# Fitting a minibinder to a cyanobacterial Uma2 family endonuclease

A binder for this Uma2 family endonuclease from Cyanophyceae faces a mixed surface, where aliphatic and aromatic side chains lie beside arginines, carboxylates and exposed backbone. Covering nonpolar atoms is generally favorable, but each polar group that loses its water needs a new partner. The problem is to meet both demands with one small fold.

Target sequence: MAAANVGLFYKLKGDPIVPDVLLSLGVKRAADYSQRQNRSYFVWEFGKVPEVCIEIVSNQEGDELLLSKQSQRKGKTQTKLDIYAQMGINYYAVFDPFQKIQGKEGMNGALLRVWMISPAGYQELTLNQKIISAGESVWLEGVGMGLMLWEGEFEEDVRRLWLRWCDKEGKPIPTGAEG

Starting design: GIRAEVFFFPDEFDPGRDFVVFVFSDEDSPEDDVLVIHVPKPTPRLRRRARRYARRASLDYAFLLMQDYILRNG

Here is the predicted structure of the unmutated complex.
């Protein structure tokens, strides 16, 4: 199951976390999406966390890697990276195509950063090989797919950099439209 | 092929948030290849074109659609 902008409920009290995209293997669609509870990912109902969570950075307020000033004023102490690590999400990816959160403690020149869970917390897969250009990729061994930067047009619109799923050779996985 | 469903929900518990939900599944394996996209605050363009986007459904198309929505709407 892949889902986009779906509430991820990992605790009985408090707000869900909302990844821009999640990938959860070995789970099935809901029978009826008119039911509000079937439009969210409840960890205790599925019996597992997602394998991959992805954040697509559009501004400086998303708390993907660093807490915003607004979030700090609200008393937040945890970024999305911190929360996903505590949940044990196998892979966390941050894509910053407009370079909104660059700073030394943020993306630090990378456009895509990816972490993998370990017994010691998150370890960055992209630490020694910054992903900065179209055609570069990272392999997520635990899910049998990669993530890559791809340059092209979507819906006959302006050409820009996109995040795509890829094979082990870094080739984009074909869609029905490309096949 | 890909089966696509489009739902329009007013969120009665978050009254500033309308949703368009796209649900994509493989007709040959409808339980295995499910993609769900929630689009809060849909633009008028998205509301008018939602079924066209659903008919172009693929896992990769939906991933590009979500990125485009996020990056345009901040």
């Amino acid at each position: 199951m892949a889902a986009a902008n779906v509430g991820l409920f990992y605790k009985l009290k408090g707000d869900p976390i909302v990844p821009d995209v999640l990938l959860s293997l070995g789970v099935k669609r809901a029978a009826d999406y008119s039911q509000r509870q079937n439009r969210s990912y409840f960890v205790w109902e599925f019996g597992k966390v997602p394998e991959v969570c992805i954040e697509i950075v559009s501004n400086q307020e998303g708390d993907e890697l660093l807490l915003s000033k607004q979030s700090q004023r609200k008393g937040k102490t945890q970024t999305k990276l911190d929360i996903y690590a505590q949940m044990g999400i196998n892979y966390y990816a941050v894509f910053d195509p407009f370079q909104k959160i660059q700073g030394k403690e943020g993306m630090n020149g990378a456009l895509l950063r990816v972490w993998m869970i370990s017994p010691a917390g998150y370890q960055e897969l992209t630490l020694n090989q910054k992903i900065i250009s179209a055609g570069e990729s990272v392999w997520l061994e635990g899910v049998g797919m990669g993530l890559m930067l791809w340059e092209g047009e979507f819906e006959e619109d302006v050409r820009r950099l996109w995040l795509r799923w890829c094979d082990k050779e870094g080739k984009p996985i074909p869609t029905g439209a490309e096949g | 092929g890909i089966r696509a469903e489009v739902f329009f929900f007013p969120d009665e518990f978050d009254p500033g948030r309308d949703f368009v939900v796209f649900v994509f599944s493989d007709e040959d394996s409808p339980e295995d290849d499910v993609l769900v996209i929630h689009v809060p605050k849909p633009t008028p363009r998205l509301r008018r074109r939602a079924r066209r986007y659903a008919r172009r459904a693929s896992l990769d198309y939906a991933f590009l659609l979500m990125q485009d929505y996020i990056l345009r709407n901040g």

The 74-residue binder meets the target with both strands and helices. Each mutant is made from the best design so far and compared with it. All structures and effects on binding are computed, not measured.

## P40T/F63Y

The mutant P40T/F63Y is predicted to bind more weakly than the start. Binder P40, in strand 3, rests against target N5, while F63, in helix 2, sits among target V21, I54, L147, L163, R164 and W165. The mutant cannot be placed reliably. Burying a tyrosine hydroxyl in that largely nonpolar pocket may be costly, though losing the proline could also matter.

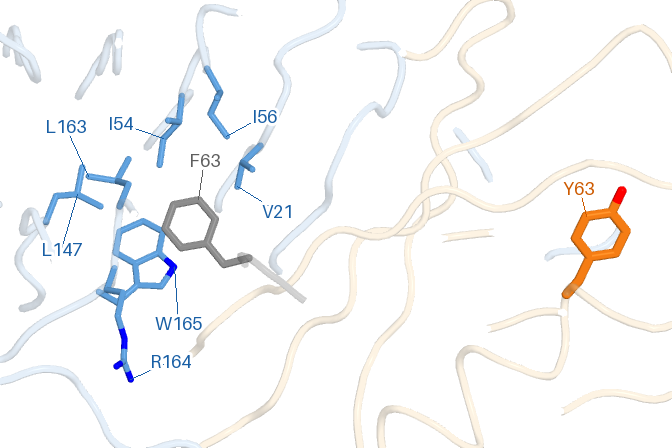
F63Y laid onto the earlier pose near target V21, I54, L163 and W165, with the old side chain gray, the new one orange and target residues blue. Dashes in these pictures mark polar contacts in a single prediction; the text follows the consensus of the predictions, so the two can differ.

## F13E

F13E leaves predicted binding about the same. In this binder loop, phenylalanine lies against target R36; glutamate keeps that contact and adds a salt bridge. The ion pair may only repay the cost of stripping water from its charges. The starting design stays.

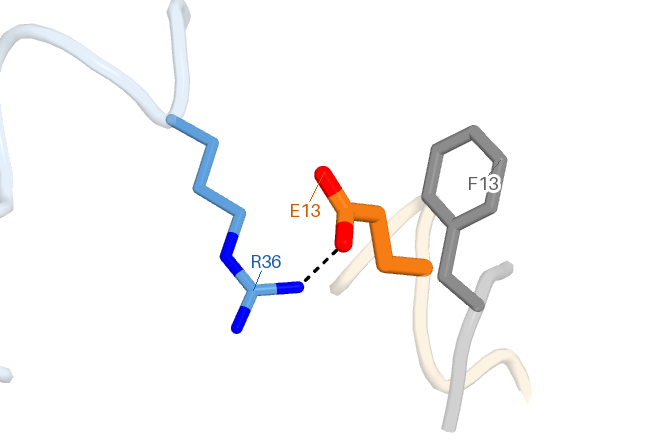
F13E beside target R36.

## F9Y/S58V

The calculation disfavors F9Y/S58V. Binder F9, in strand 1, nestles against target Y33, S34 and R39, whereas loop residue S58 only grazes target T175 and G176. With no dependable model of the mutant complex, an awkward hydroxyl cannot be distinguished from a loop strained by branched valine.

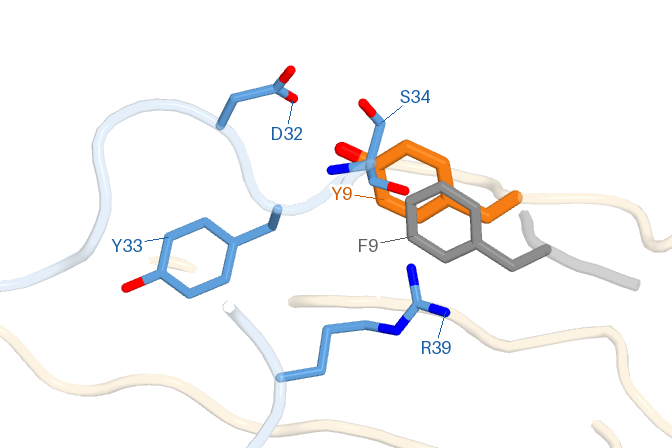
F9Y with target D32, Y33, S34 and R39.

## I37F/P42V

I37F/P42V is predicted to bind far more tightly and becomes the best design so far. The local contacts do not explain why. In strand 3, binder I37 leans on target A4, which the phenylalanine hardly reaches, and loop position 42 has no lasting target contact before or after.

Elsewhere, binder D11 and E12 gain salt bridges to target R36 and R39, while binder E5 loses its bridge to target R29. The benefit may be indirect, and neither substitution can be credited alone.

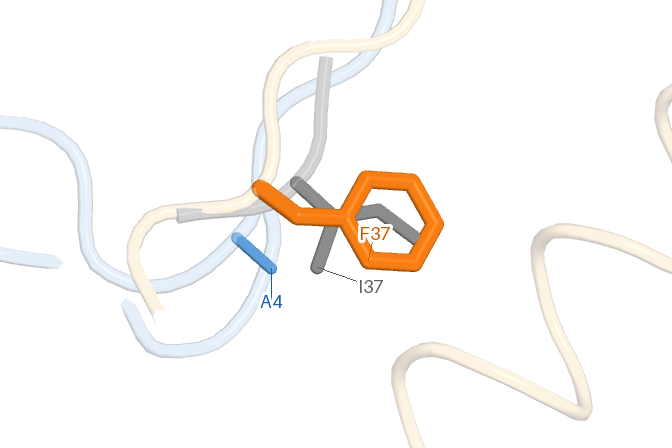
I37F near target A4.

## Y53N

Y53N is strongly disfavored by the calculation. The binder's tyrosine, in helix 1, both lies against target E155 and hydrogen-bonds to it. Asparagine can also donate a hydrogen bond, but is probably too short to do the same job. The mutant yields no trustworthy pose to check this against.

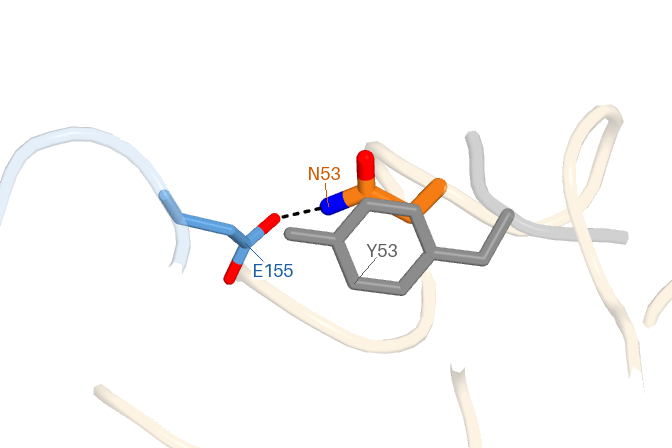
Y53N with target E155.

## F9H/D11A

Much weaker binding is predicted for F9H/D11A. Histidine at binder position 9 hydrogen-bonds to target R39 but gives up the phenylalanine's contacts with Y33 and S34. Alanine removes the salt bridge from binder D11 to target R36, although binder D14 picks up that arginine. Either lost packing or rearranged charge pairs could be responsible.

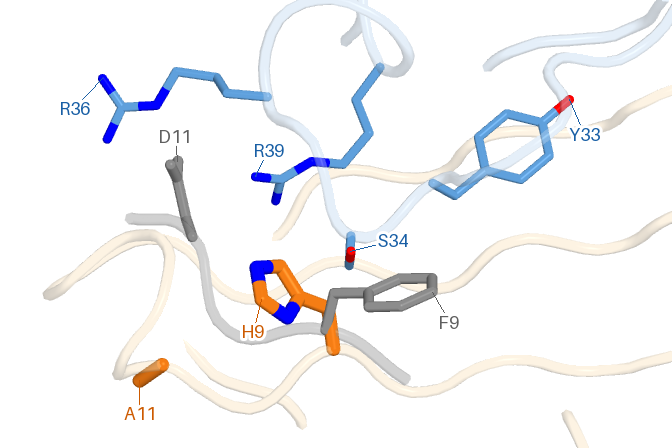
F9H/D11A among target Y33, S34, R36 and R39.

## V23D

With V23D, the binder is expected to bind far more weakly. Its valine, in strand 2, touches target R29, so a carboxylate might seem a natural replacement, yet no reliable complex emerges. Aspartate is a poor strand former and expensive to bury, which may outweigh any attraction to arginine.

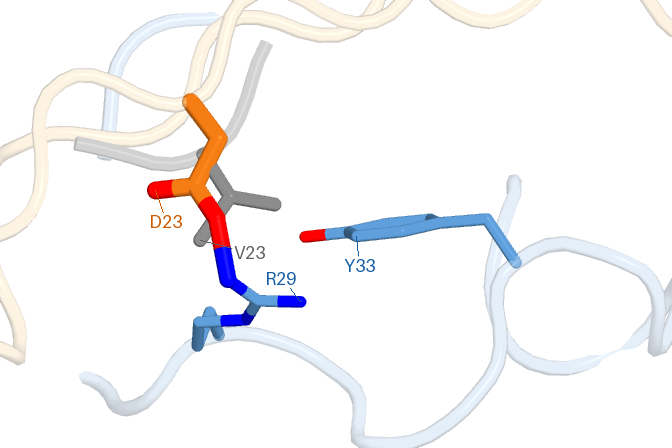
V23D near target R29 and Y33.

## V36M/L64V

V36M/L64V makes little difference to the calculation and is not kept. In binder strand 3, methionine preserves the backbone hydrogen bonds to target A2 and A4 and extends to A3 and Y33. In helix 2, the shorter valine holds target F154 and W162 but loses R164. Both substitutions may be harmless, or their effects may cancel.

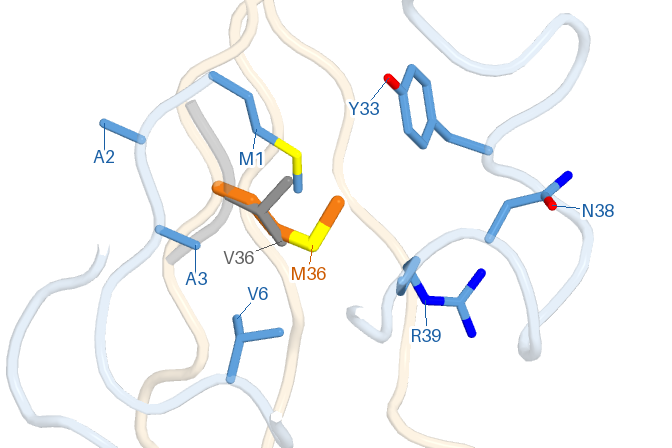
V36M with target A2, A3, V6, Y33 and R39.

## H38L

The calculation heavily disfavors H38L. This binder strand 3 position retains its backbone pairing with target A4, but leucine contacts target V6 and R39 in place of histidine's hydrogen bond to the N5 backbone. The position seems to need a side chain capable of polar interactions, though the loss of binder D11's bridge to target R36 may contribute.

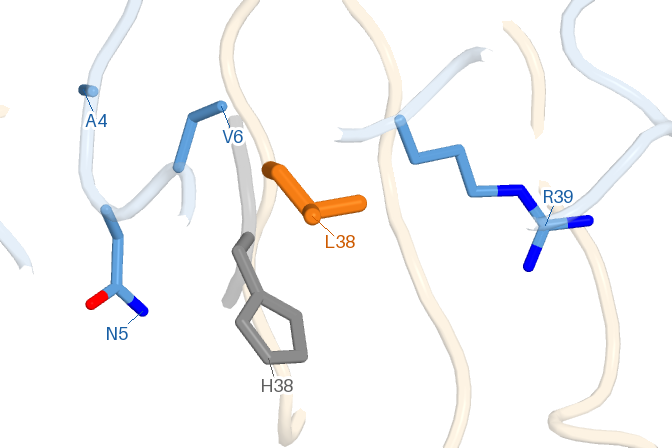
H38L beside target A4, N5, V6 and R39.

## I70K/G74S

Predicted binding is essentially unchanged by I70K/G74S. Lysine in binder helix 2 keeps isoleucine's contacts with target D20 and I56, adding a salt bridge to the first and a hydrogen bond to the backbone of the second. The terminal serine settles against target S58. These additions bring no net benefit, perhaps because of desolvation, and the pair is set aside.

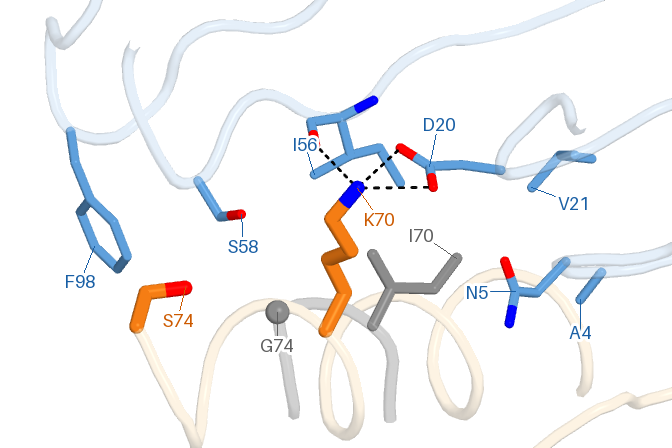
I70K/G74S near target D20, I56 and S58.

## M66L

M66L is predicted to bind more weakly. Methionine in binder helix 2 lies along target A2, A3 and A4, whereas leucine touches A4 and V21. The flexible, unbranched chain may follow this surface better. Binder Y53 also loses its packing against target E155.

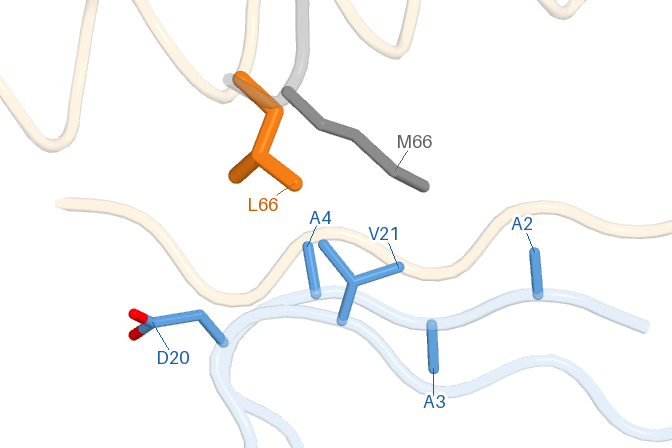
M66L with target A2, A3, A4, D20 and V21.

## F19D/L64I

F19D/L64I is sharply disfavored in the calculation. Binder F19, in strand 2, lies against target R36 and R39; aspartate forms a salt bridge with R39 but leaves R36. Isoleucine at binder position 64 retains target F154, W162 and R164. Suspicion therefore falls on exchanging a ring for a charge within a strand, although that substitution is not isolated.

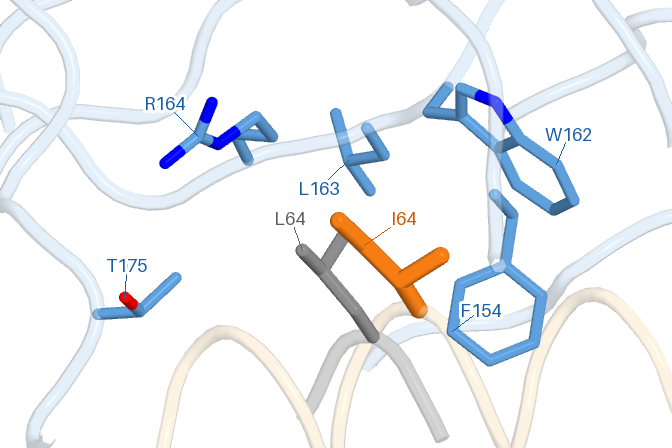
L64I among target F154, W162 and R164.

## L71R

L71R is predicted to bind much more tightly and is carried forward alongside I37F/P42V. Leucine near the end of binder helix 2 contacts target I56, F98 and R160. Arginine forms a salt bridge with target D157 while staying against R160, despite their like charges.

The whole pose also shifts: binder F7 meets target Y33, and binder D11 and F13 reach target Y10. A long polar side chain plausibly suits this charged rim, but the gain may owe as much to repositioning as to the ion pair.

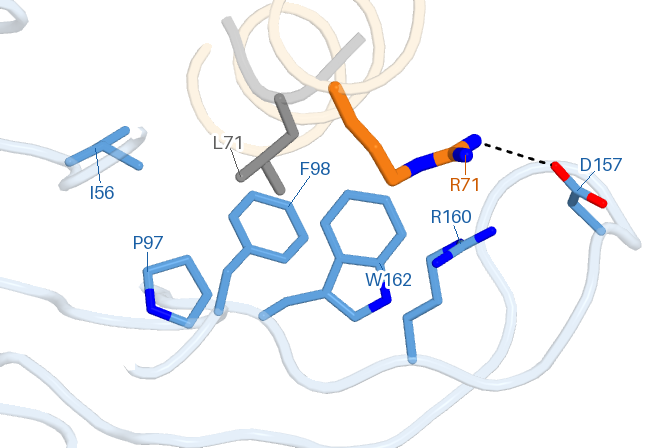
L71R with target I56, F98, D157 and R160.

## D11L/D33W

The calculation is indifferent to D11L/D33W, so neither substitution is kept. Binder position 11 trades its hydrogen bond to target Y10 for contact with R39. In strand 3, tryptophan stays against target L25 but loses aspartate's hydrogen bond to the G26 backbone. Neither bond appears indispensable.

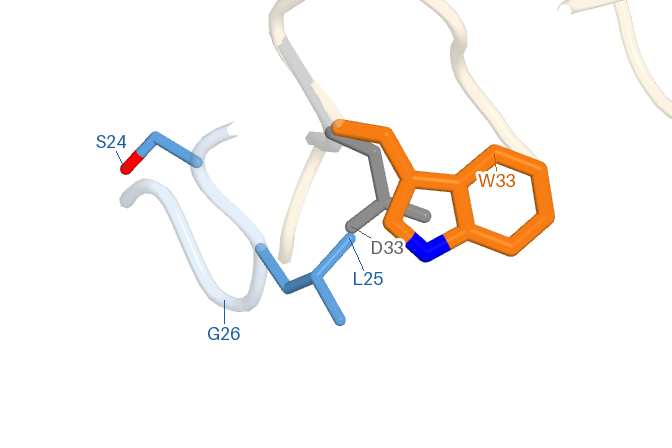
D33W beside target S24, L25 and G26.

## D11W/R71Q

D11W/R71Q is expected to bind about as well as the best design so far, which stays in place. Tryptophan leaves target Y10 for P16 and V18. Glutamine gives up the bridge to target D157, but touches F98 and hydrogen-bonds to R160. Binder position 71 may thus need polarity more than positive charge, unless the tryptophan masks a loss.

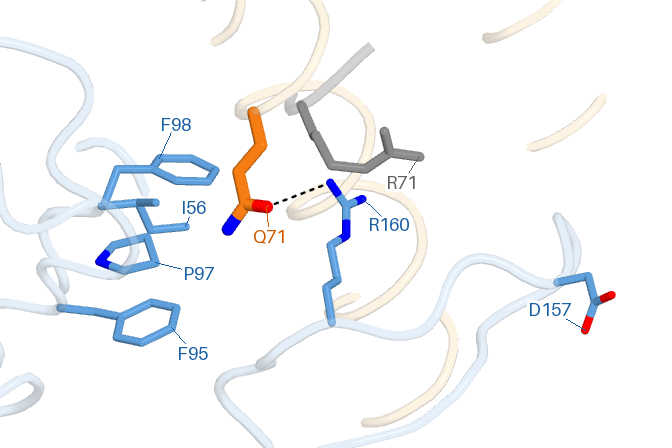
R71Q near target F98, D157 and R160.

## F37H/Y53R

Weaker binding is computed for F37H/Y53R. Either ring at binder position 37 contacts target V21. Arginine at position 53, however, abandons tyrosine's contacts with target F154 and E155, including the hydrogen bond, and merely brushes G176. That is the likelier cause, in keeping with Y53N, and it shows that opposite charges placed nearby need not pair.

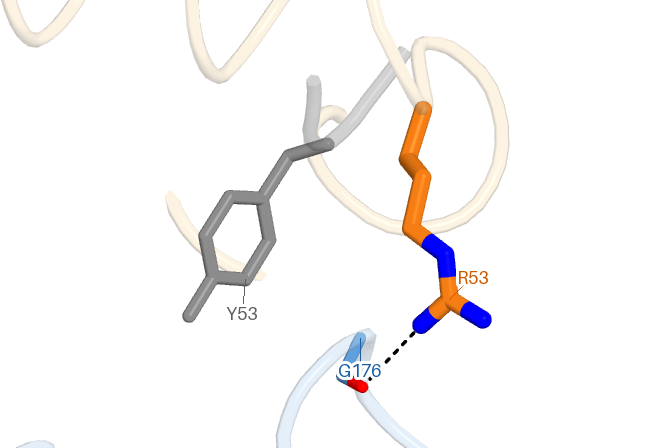
Y53R near target G176, with the old binder laid onto the new pose.

## F19L/D68W

F19L/D68W is neither favored nor disfavored by the calculation and is not adopted. Binder F19 now lies among target F9, V18 and F42, while leucine only skims V18. In helix 2, tryptophan removes a negative charge near target D157 and spreads across F154, E155, D157 and W162, but binder R72 loses its bridge to D157. Gains and losses may balance.

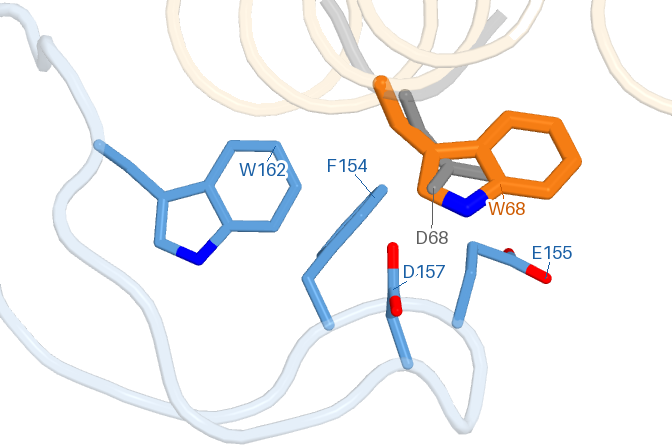
D68W with target F154, E155, D157 and W162.

## D33V/H38R

For D33V/H38R, predicted binding again holds level, and the pair is not retained. Valine keeps contact with target L25 without the hydrogen bond to G26. Arginine, like histidine, touches target V18 and pairs through its backbone with D20. Preserving that pairing with another polar side chain may be enough.

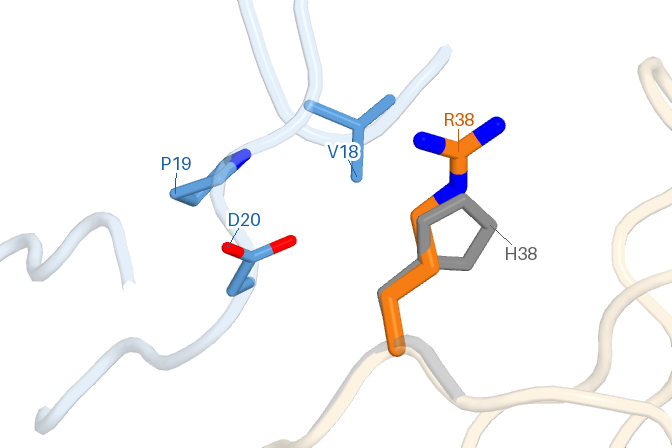
H38R beside target V18, P19 and D20.

## The final design

The best design overall carries I37F/P42V/L71R. It is predicted to bind far more tightly than the start, with a confidently modelled interface.

Final sequence: GIRAEVFFFPDEFDPGRDFVVFVFSDEDSPEDDVLVFHVPKVTPRLRRRARRYARRASLDYAFLLMQDYIRRNG

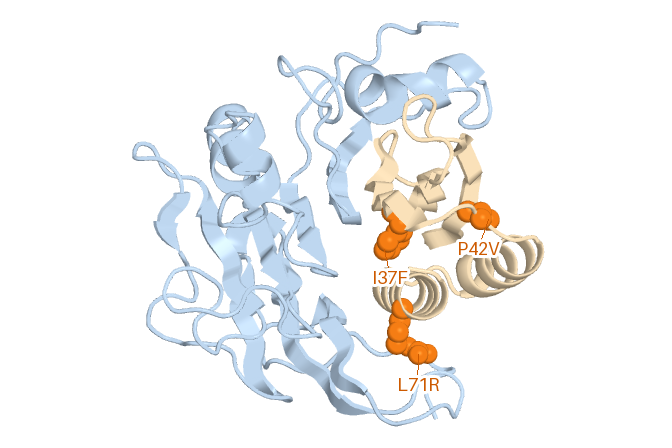
The final complex, with the target pale blue, the binder pale orange and the side chains of I37F/P42V/L71R as orange spheres.

## What this target wants from a binder

The predictions favor a paired strand combined with a largely nonpolar helix face. In the final model, binder D32, V34, V36 and H38 make backbone hydrogen bonds along the target stretch from D20 to V27. On helix 2, binder F63 fills the pocket of target V21, I54, L163 and W165, and binder L64 covers target F154 and W162. Around them, binder D60 pairs with target R164, and binder Q67 bonds to the backbone of target L163.

Among binder side chains, the calculation prefers tyrosine at 53, facing target E155, and a long polar residue at 71, near target D157 and R160. It favors F37 and V42 as a pair. It also supports nonpolar residues at 9, 19 and 23, methionine at 66 and a polar residue at 38, although much of that evidence precedes the pose shift, and positions 9, 19 and 63 change only in double mutants. In the final pose, binder positions 11 and 33 appear permissive.

The predictions argue against aspartate in place of strand 2's nonpolar residues, against replacing binder Y53 and, more tentatively, against more polar rings at binder positions 9 and 63. An added salt bridge is no assurance of tighter predicted binding, so weigh each one against the packing and hydration it replaces.